# Designing a nanobody against the NigD-like protein of Alistipes senegalensis

Target sequence: MKKIGLFLIAAMTVFAFTSCNDSDNDYYTGSTLITVVPVENSNYYFRQDNGKTVYPSINLVSGYEIPKEEQRAIIYYSLLDSQQEGYDHNIKLFGIENILTKNVVLVDSQNELDEIGDDPIDVNRVWVGDGYINIIFEFPFNPTSKPHYINVIQNNIDKSTPNQKDYITLELRHNAYGDTKGYSYQGIAAFNINDIINSSYKGIYLRVKNTSGNIIFQKIELEEGYK

Starting nanobody, numbered sequentially along the chain: QVQLQESGGGLVQPGGSLRLSCAASGRTSGTRSASWFRQAPGKEREFVATANVRYGVTFYADSVQGRFTVSRDNAKNTVYLQMNSLKPEDTAVYYCAILISDDDMTGTFYWGQGTQVTVSS

In silico complex, binder last:
């Protein structure tokens, strides 16, 4: 049985590859998830989950639409020996692959909750980095179906949701639009939590309705001193 | 030392399908990504698809989105490219490539020998 990759979670992929008609191999030697940070004059840099900054002083990517706001992306790069003043790392950039990047949705009505849905979804990995909750997830997908809808929400209408002092409860939500059959799709998304959490929180409970039919709460501890 | 060998290329009519395979041999632990590139005569090599092993996701060039699917069989150390709804502009030599971690911030990129795909009536 073949695994069929899902075409949607909408990601913008820009990947440059220069000719290798020379004797040397001039290809990327690393890849990582970062935040694309737009700056003035149609420029940008990257911020890692540990807060270190990365500047692409040699940028082989053309046609990348610079985001108007911070955008999570996987970059493909090689380290440069030279330093770029004001940045922790200096790179040659070969490619940028945007991932789904959204804000947490504050849900105040049943209509919103119904549109967001509660179809099953599995979490393979979840972590907090650079002000985002980052989720590698998995669900059945038929490639001929409508794109699925993925959100992280703060549920303001269901008071029966478990709470723990000093932890905020969020929910990973999925609307499959009736697509309950298909092959496994694995994707990645990031949800901005800066407006949701503050220094008083120790962590996050993430409610997940998984494909085994269980509602579970995954606990994510925030690093000491997180803002 | 890692060696990659592509197979499955050939001649196919427009609208047809092919499945490329890329068998990896040697030390493949630490694979971060497995990718397909292609090069048409007189053109630069271009990206087609990648399976990002580090984050468990796949990405595609716009020109092949919805038609091509990359997958990986970890047990066989084999990367696949399923190509559907082929067009004459898909004619190229297809190369498999993998990125293997050397250390925290660096890796080594390995290429296969290439396999010819020709789409013509």
């Amino acid at each position: 049985m073949k695994k069929i990759g899902l075409f949607l979670i909408a990601a913008m992929t820009v990947f440059a590859f220069t000719s290798c008609n020379d004797s040397d191999n001039d290809y990327y030697t690393g890849s990582t998830l970062i935040t694309v940070v737009p700056v003035e004059n149609s420029n940008y840099y990257f911020r890692q989950d540990n807060g270190k900054t990365v500047y692409p002083s040699i940028n082989l990517v053309s046609g990348y639409e610079i985001p108007k706001e911070e955008q999570r992306a996987i970059i493909y790069y090689s380290l440069l020996d030279s330093q770029q003043e004001g940045y922790d790392h200096n790179i040659k950039l070969f490619g940028i692959e945007n991932i789904l990047t959204k804000n947490v949705v504050l849900v105040d009505s049943q209509n919103e909750l119904d549109e967001i849905g509660d179809d099953p979804i599995d979490v393979n990995r979840v972590w907090v980095g650079d002000g985002y909750i980052n989720i590698i997830f998995e669900f059945p997908f038929n490639p001929t179906s409508k794109p699925h809808y993925i959100n992280v929400i703060q549920n303001n209408i269901d008071k029966s949701t478990p709470n723990q002092k000093d932890y905020i409860t969020l929910e990973l939500r999925h609307n499959a639009y009736g697509d309950t059959k298909g092959y496994s799709y694995q994707g990645i998304a990031a949800f901005n939590i800066n407006d949701i959490i503050n220094s008083s929180y120790k962590g996050i409970y993430l409610r997940v309705k998984n494909t085994s039919g269980n509602i579970i709460f995954q606990k994510i501890e925030l690093e000491e001193g997180y803002k | 030392q890692v060696q990659l060998q592509e197979s499955g290329g050939g001649l196919v009519q427009p609208g047809g399908s092919l499945r490329l395979s890329c068998a990896a041999s040697g030390r493949t632990s630490g694979t971060r990504s497995a990718s397909w590139f292609r090069q048409a005569p007189g053109k630069e090599r271009e990206f087609v698809a990648t399976a990002n092993v580090r984050y468990g996701v796949t990405f595609y060039a716009d020109s092949v989105q919805g038609r091509f699917t990359v997958s990986r069989d970890n047990a066989k150390n084999t990367v696949y490219l399923q190509m559907n709804s082929l067009k004459p502009e898909d004619t190229a030599v297809y190369y498999c490539a993998i990125l293997i971690s050397d250390d925290d911030m660096t890796g080594t990129f390995y290429w296969g020998q290439g396999t010819q795909v020709t789409v013509s009536s």

All structures and binding outcomes here are computed predictions, not measurements.

## Step 1: N52L and Y55F

In the binder's CDR2, N52 hydrogen-bonds to target Y76. Y55 lies against target T32, L33, I74, W127 and I188, hydrogen-bonding to T32 and the L33 backbone. What happens when both become nonpolar?

Result: The design ranks far worse, with no reliable bound pose. Lost hydrogen bonds are a likely cause, though the two effects cannot be separated.

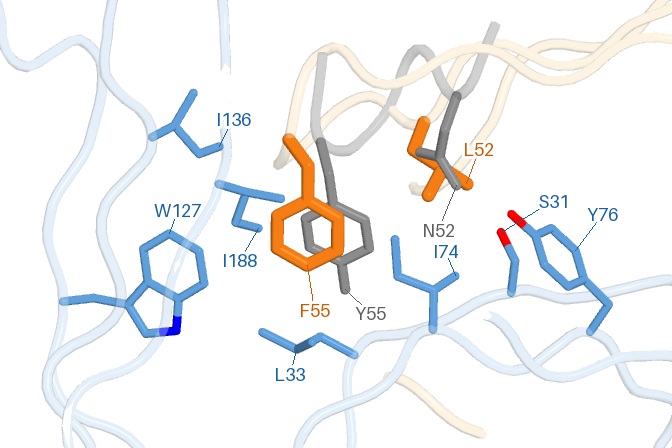
N52L and Y55F near target L33, Y76 and W127, with old side chains gray, new ones orange and target residues blue. Each close-up shows one of several predicted models, with close polar atoms joined by dashes; the text counts only contacts that most of the models share.

## Step 2: D102E and F109Q

In CDR3, D102 has no lasting target contact, while F109 rests on target Y27 and Y28. How do a longer acid and an amide fare?

Result: Predicted affinity is higher, and this becomes the baseline. The pose shifts, Q109 retains contact with Y28, E102 stays free, and binder S33 loses its hydrogen bond to Y28. These contacts do not explain the gain.

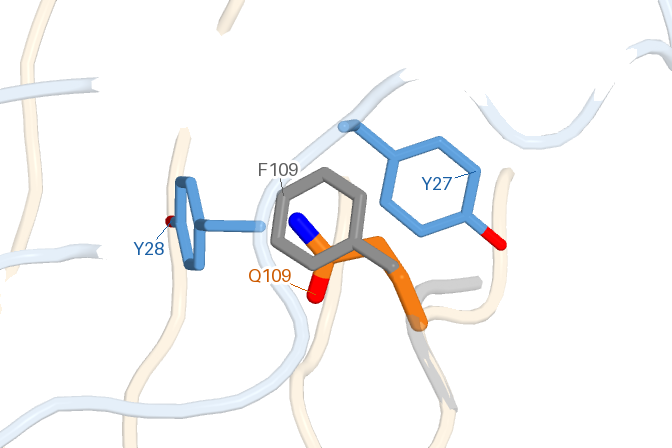
F109Q beside target Y27 and Y28.

## Step 3: S35D, G56A and T106P

S35 in CDR1 hydrogen-bonds to target Y28. G56 in CDR2 grazes target Q186, and T106 in CDR3 brushes target T29 and L79. What do added charge, bulk and rigidity bring?

Result: The variant ranks worse. D35 bonds to target Y27 and Y28, A56 meets Q186, and P106 meets L79. However, the pose shifts, parting binder N52 from target S31 and binder M105 from target Y77, losses that may outweigh the gains.

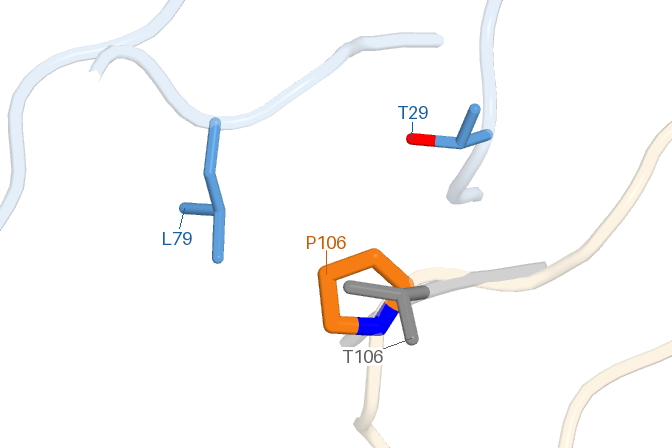
T106P with target T29 and L79.

## Step 4: R54L and F59E

In CDR2, R54 hydrogen-bonds to the backbone of target S31, and F59 lies against target Y76 and E97. How do leucine and glutamate compare?

Result: This is a far poorer predicted binder, without a dependable pose. Glutamate may be repelled by E97, and leucine's side chain cannot replace arginine's hydrogen bond.

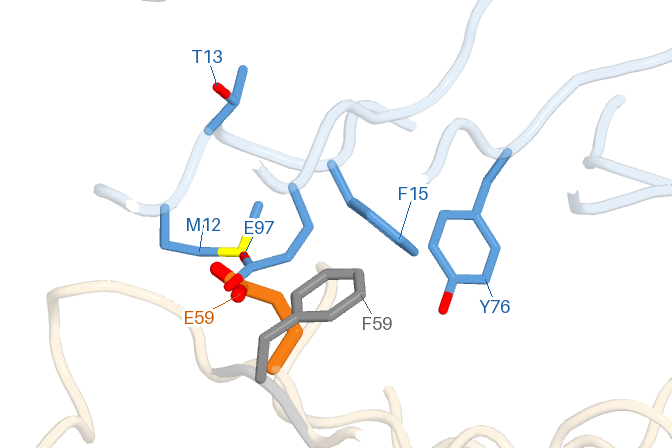
F59E laid onto the baseline pose, near target Y76 and E97.

## Step 5: Y55E and L99I

Binder Y55 occupies the target's hydrophobic patch around I74 and W127, while L99 in CDR3 touches target Y28, T29 and G30. What if one becomes acidic and the other branches differently?

Result: Predicted affinity is far lower, and no convincing pose emerges. Burying a charge in that patch is probably costly, although L99I may contribute.

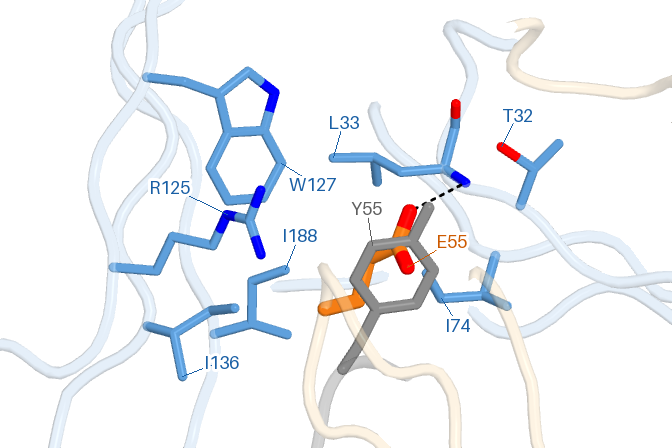
Y55E among target L33, I74, W127 and I188.

## Step 6: L99I and G107P

Binder L99 contacts target residues 28 to 30, where G107 of CDR3 makes a backbone-to-backbone hydrogen bond with T29. How do isoleucine and proline suit this stretch?

Result: The design ranks far worse and cannot be placed reliably. Proline lacks an amide hydrogen and restricts the backbone, so it could disrupt the pairing. Again, L99I's share is unknown.

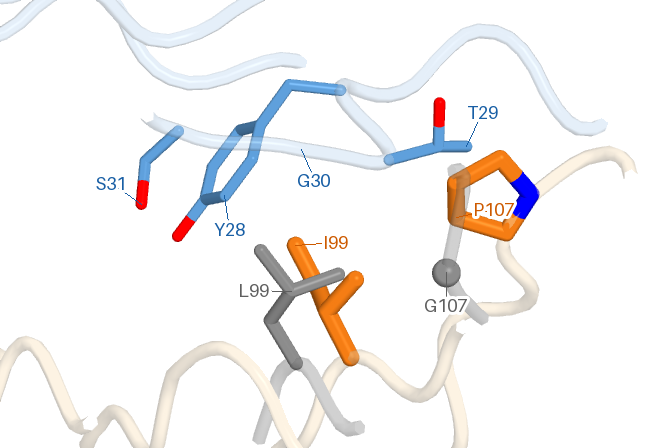
L99I and G107P along target Y28, T29 and G30.

## Step 7: D104Y and G107D

D104 in CDR3 only skims target Y77, while binder G107 pairs with target T29. What follows from a ring at 104 and an acid at 107?

Result: The pair is expected to reduce affinity greatly, and the pose is uncertain. A side chain at 107 may crowd the backbone pairing, and tyrosine could be a separate burden.

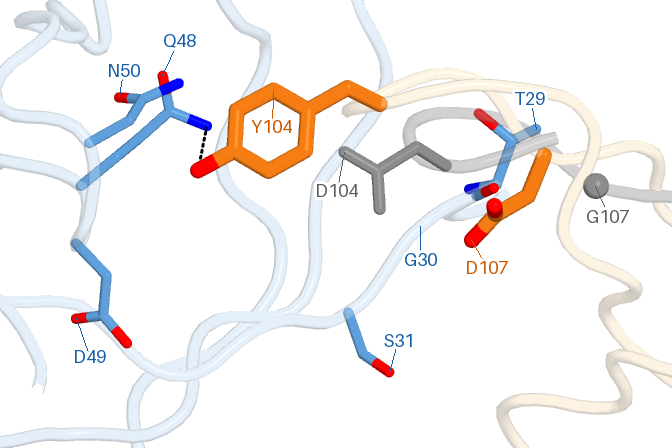
D104Y and G107D with target T29, G30, Q48 and N50.

## Step 8: Y55N and G56N

Binder Y55 sits against target L33, I74, W127 and I188, and neighboring G56 lightly touches target Q186. What do two asparagines do here?

Result: The variant ranks far worse, with no trustworthy pose. Asparagine is probably too short and polar to replace tyrosine. Phenylalanine and glutamate at 55 also accompany large losses, suggesting that both ring and hydroxyl matter, though none is tested alone.

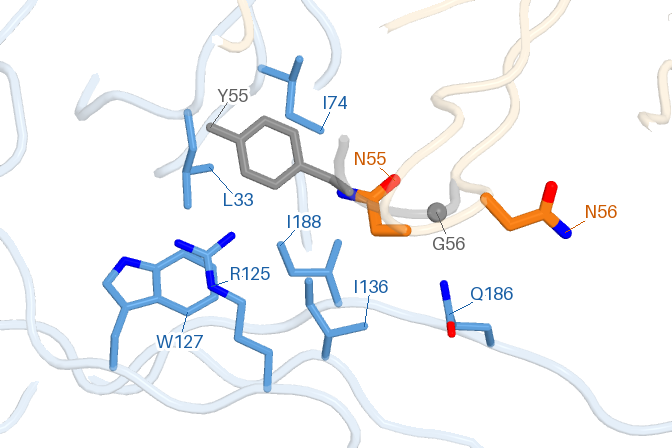
Y55N and G56N laid onto the baseline pose, near target I74, W127 and Q186.

## Step 9: T106V and G107S

Binder T106 has glancing contact with target T29 and L79, and G107 bonds to the T29 backbone. How does the loop respond to two modest substitutions?

Result: Predicted affinity is lower. V106 grazes target Y77 and L79, and S107 loses the backbone bond, although the shifted pose gives binder D104 a salt bridge to target K52. Together with steps 6 and 7, this suggests that glycine suits position 107.

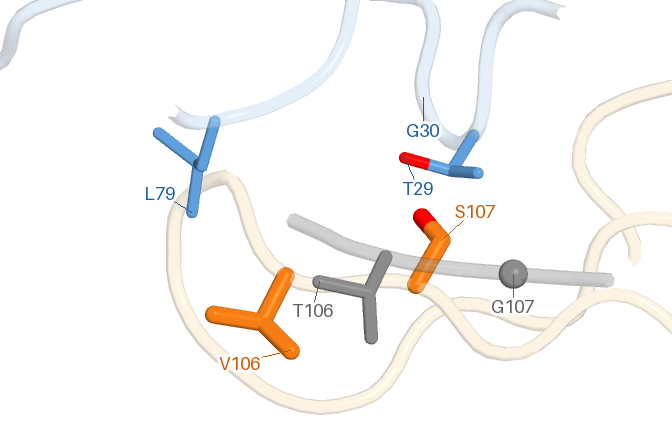
T106V and G107S beside target T29, G30 and L79.

## Step 10: R54Y and T108K

Binder R54 bonds to the backbone of target S31, while T108 in CDR3 has no stable partner. What comes of tyrosine and lysine?

Result: This is a better predicted binder and becomes the baseline. Y54 lies against target R125 and hydrogen-bonds to it, while K108 stays free. As the pose shifts, binder F37, T50 and N52 gain contacts with target Y27, T29 and S31, respectively. Replacing a positive charge near R125 with a polar ring plausibly helps, but neither substitution is isolated.

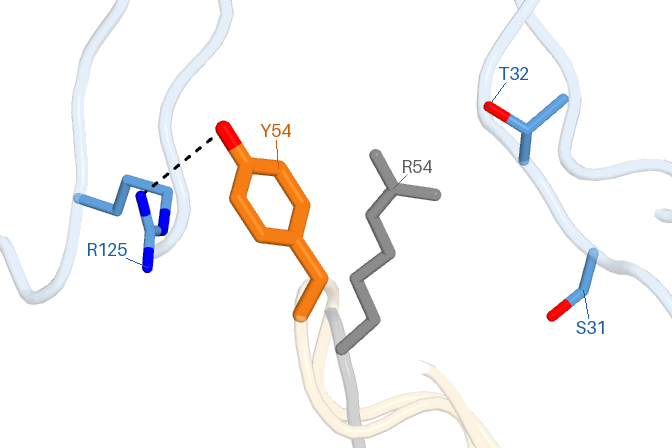
R54Y with target S31, T32 and R125.

## Step 11: Y54E and G56N

Binder Y54 now engages target R125, and G56 just reaches target Q186. How do an acid and an amide compare?

Result: Predicted affinity is about the same, so the baseline stays. E54 bonds to R125 only through its own backbone, while N56 rests against Q186 and hydrogen-bonds to it. A gain at 56 may offset the lost ring contact.

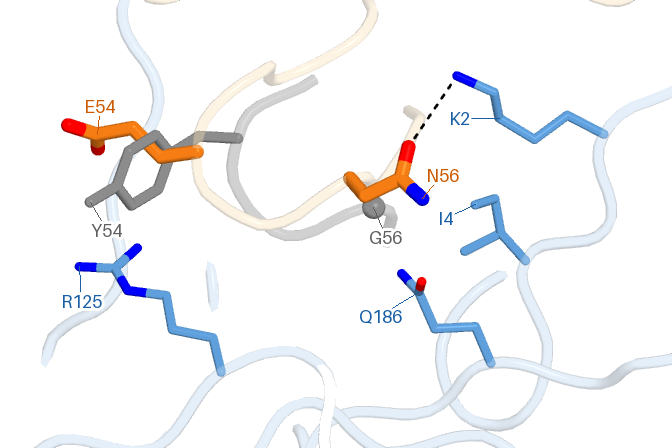
Y54E and G56N near target R125 and Q186.

## Step 12: S29V, Y54E and G56N

S29 in the binder's CDR1 has no persistent target contact. What happens when valine there joins the same two substitutions facing target R125 and Q186?

Result: The design ranks worse than the baseline. E54 forms a salt bridge with R125, but N56 only grazes Q186, and binder F37 and T50 lose their contacts with target Y27 and T29. Only V29 differs from step 11, and it stays off the target, so its effect is presumably indirect.

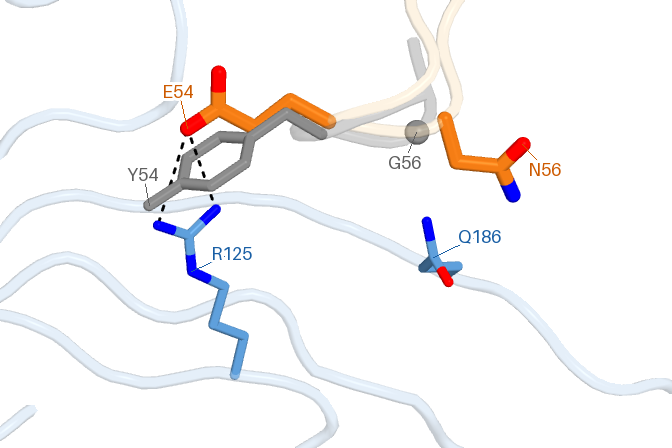
Y54E and G56N with target R125 and Q186.

## Step 13: V53N and I100P

Neither V53 in CDR2 nor I100 in CDR3 touches the target consistently. What does changing them do?

Result: Predicted affinity is far lower, with no well-defined pose. Direct contacts offer no explanation, but these residues may support the shapes of the binding loops.

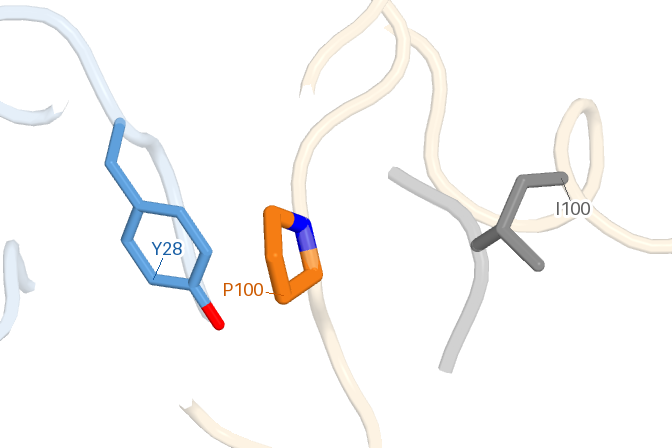
I100P laid onto the baseline pose, near target Y28.

## Step 14: S29V, R32K and G56N

In CDR1, S29 is free and R32 hydrogen-bonds to target T32, while G56 in CDR2 skims target Q186. How does this combination fare with Y54 in place?

Result: It ranks better and becomes the baseline. N56 nestles against Q186 with a hydrogen bond, K32 only brushes target S31 and T32, and V29 stays free. The pose shifts: binder F37 meets target F94, E44 forms a salt bridge with target K92, and E102 bonds to target Y77. These gains may outweigh the losses, which include Y54's hydrogen bond to target R125.

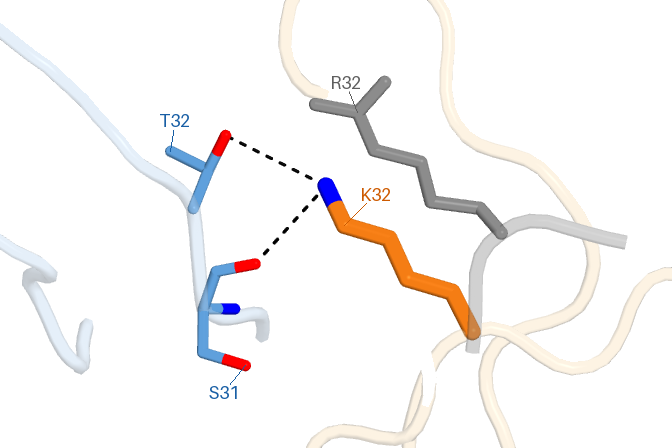
R32K beside target S31 and T32.

## Step 15: L99H, Q109S and Y110S

In CDR3, L99 touches target Y28, Q109 rests on Y28 and T29 while bonding to the T29 backbone, and Y110 has no regular partner. What do histidine and two serines change?

Result: The design ranks about level, and the baseline stands. H99 and S109 both bond to the T29 backbone, perhaps balancing the loss of binder E102's bond to target Y77 and D104's salt bridge to target K52.

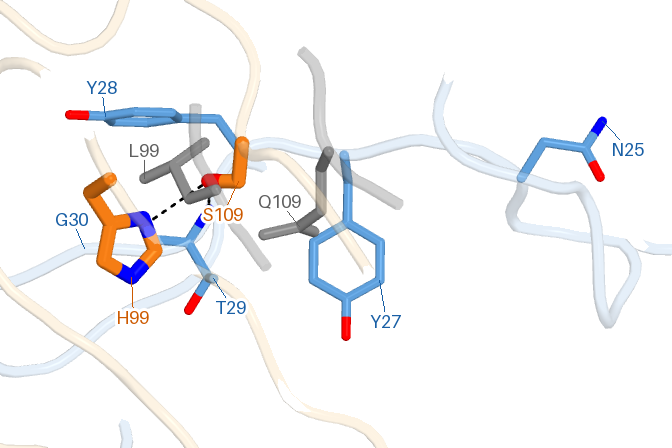
L99H and Q109S along target Y27, Y28 and T29.

## The final design and what the predictions favor

The best design comes from step 14 and ranks far better than the start, with a confidently modeled interface. It carries S29V, R32K, R54Y, G56N, D102E, T108K and F109Q.

Final sequence: QVQLQESGGGLVQPGGSLRLSCAASGRTVGTKSASWFRQAPGKEREFVATANVYYNVTFYADSVQGRFTVSRDNAKNTVYLQMNSLKPEDTAVYYCAILISEDDMTGKQYWGQGTQVTVSS

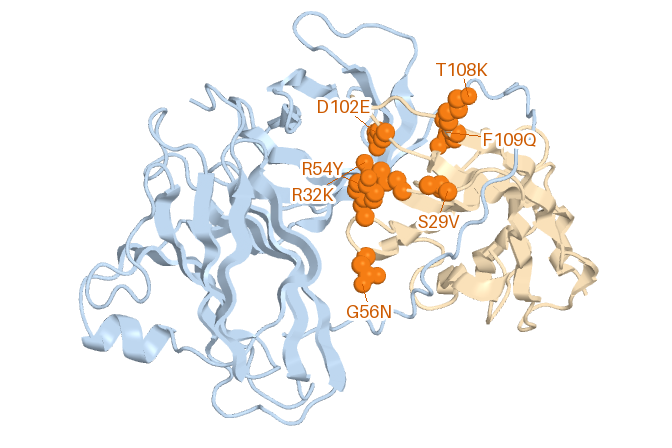
The final complex, with the target pale blue, the binder pale orange and side chains that differ from the start as orange spheres.

In CDR2, the predictions favor tyrosine at 55, covering target I74, W127 and I188 while bonding to the L33 backbone. Around it they favor amides at 52 and 56 for target S31 and Q186, tyrosine at 54, and an aromatic ring at 59 against target Y76.

In CDR3, they favor glycine at 107 and glutamine at 109 along target Y28 and T29. The best model also has acids at 102 and 104 facing target Y77 and K52, and hydrophobic M105 against target Y77 and L79.

Because the substitutions come in groups, these individual preferences remain inferences. The predictions argue against replacing binder Y55 or G107, placing an acid at 59 beside target E97, or introducing proline into CDR3.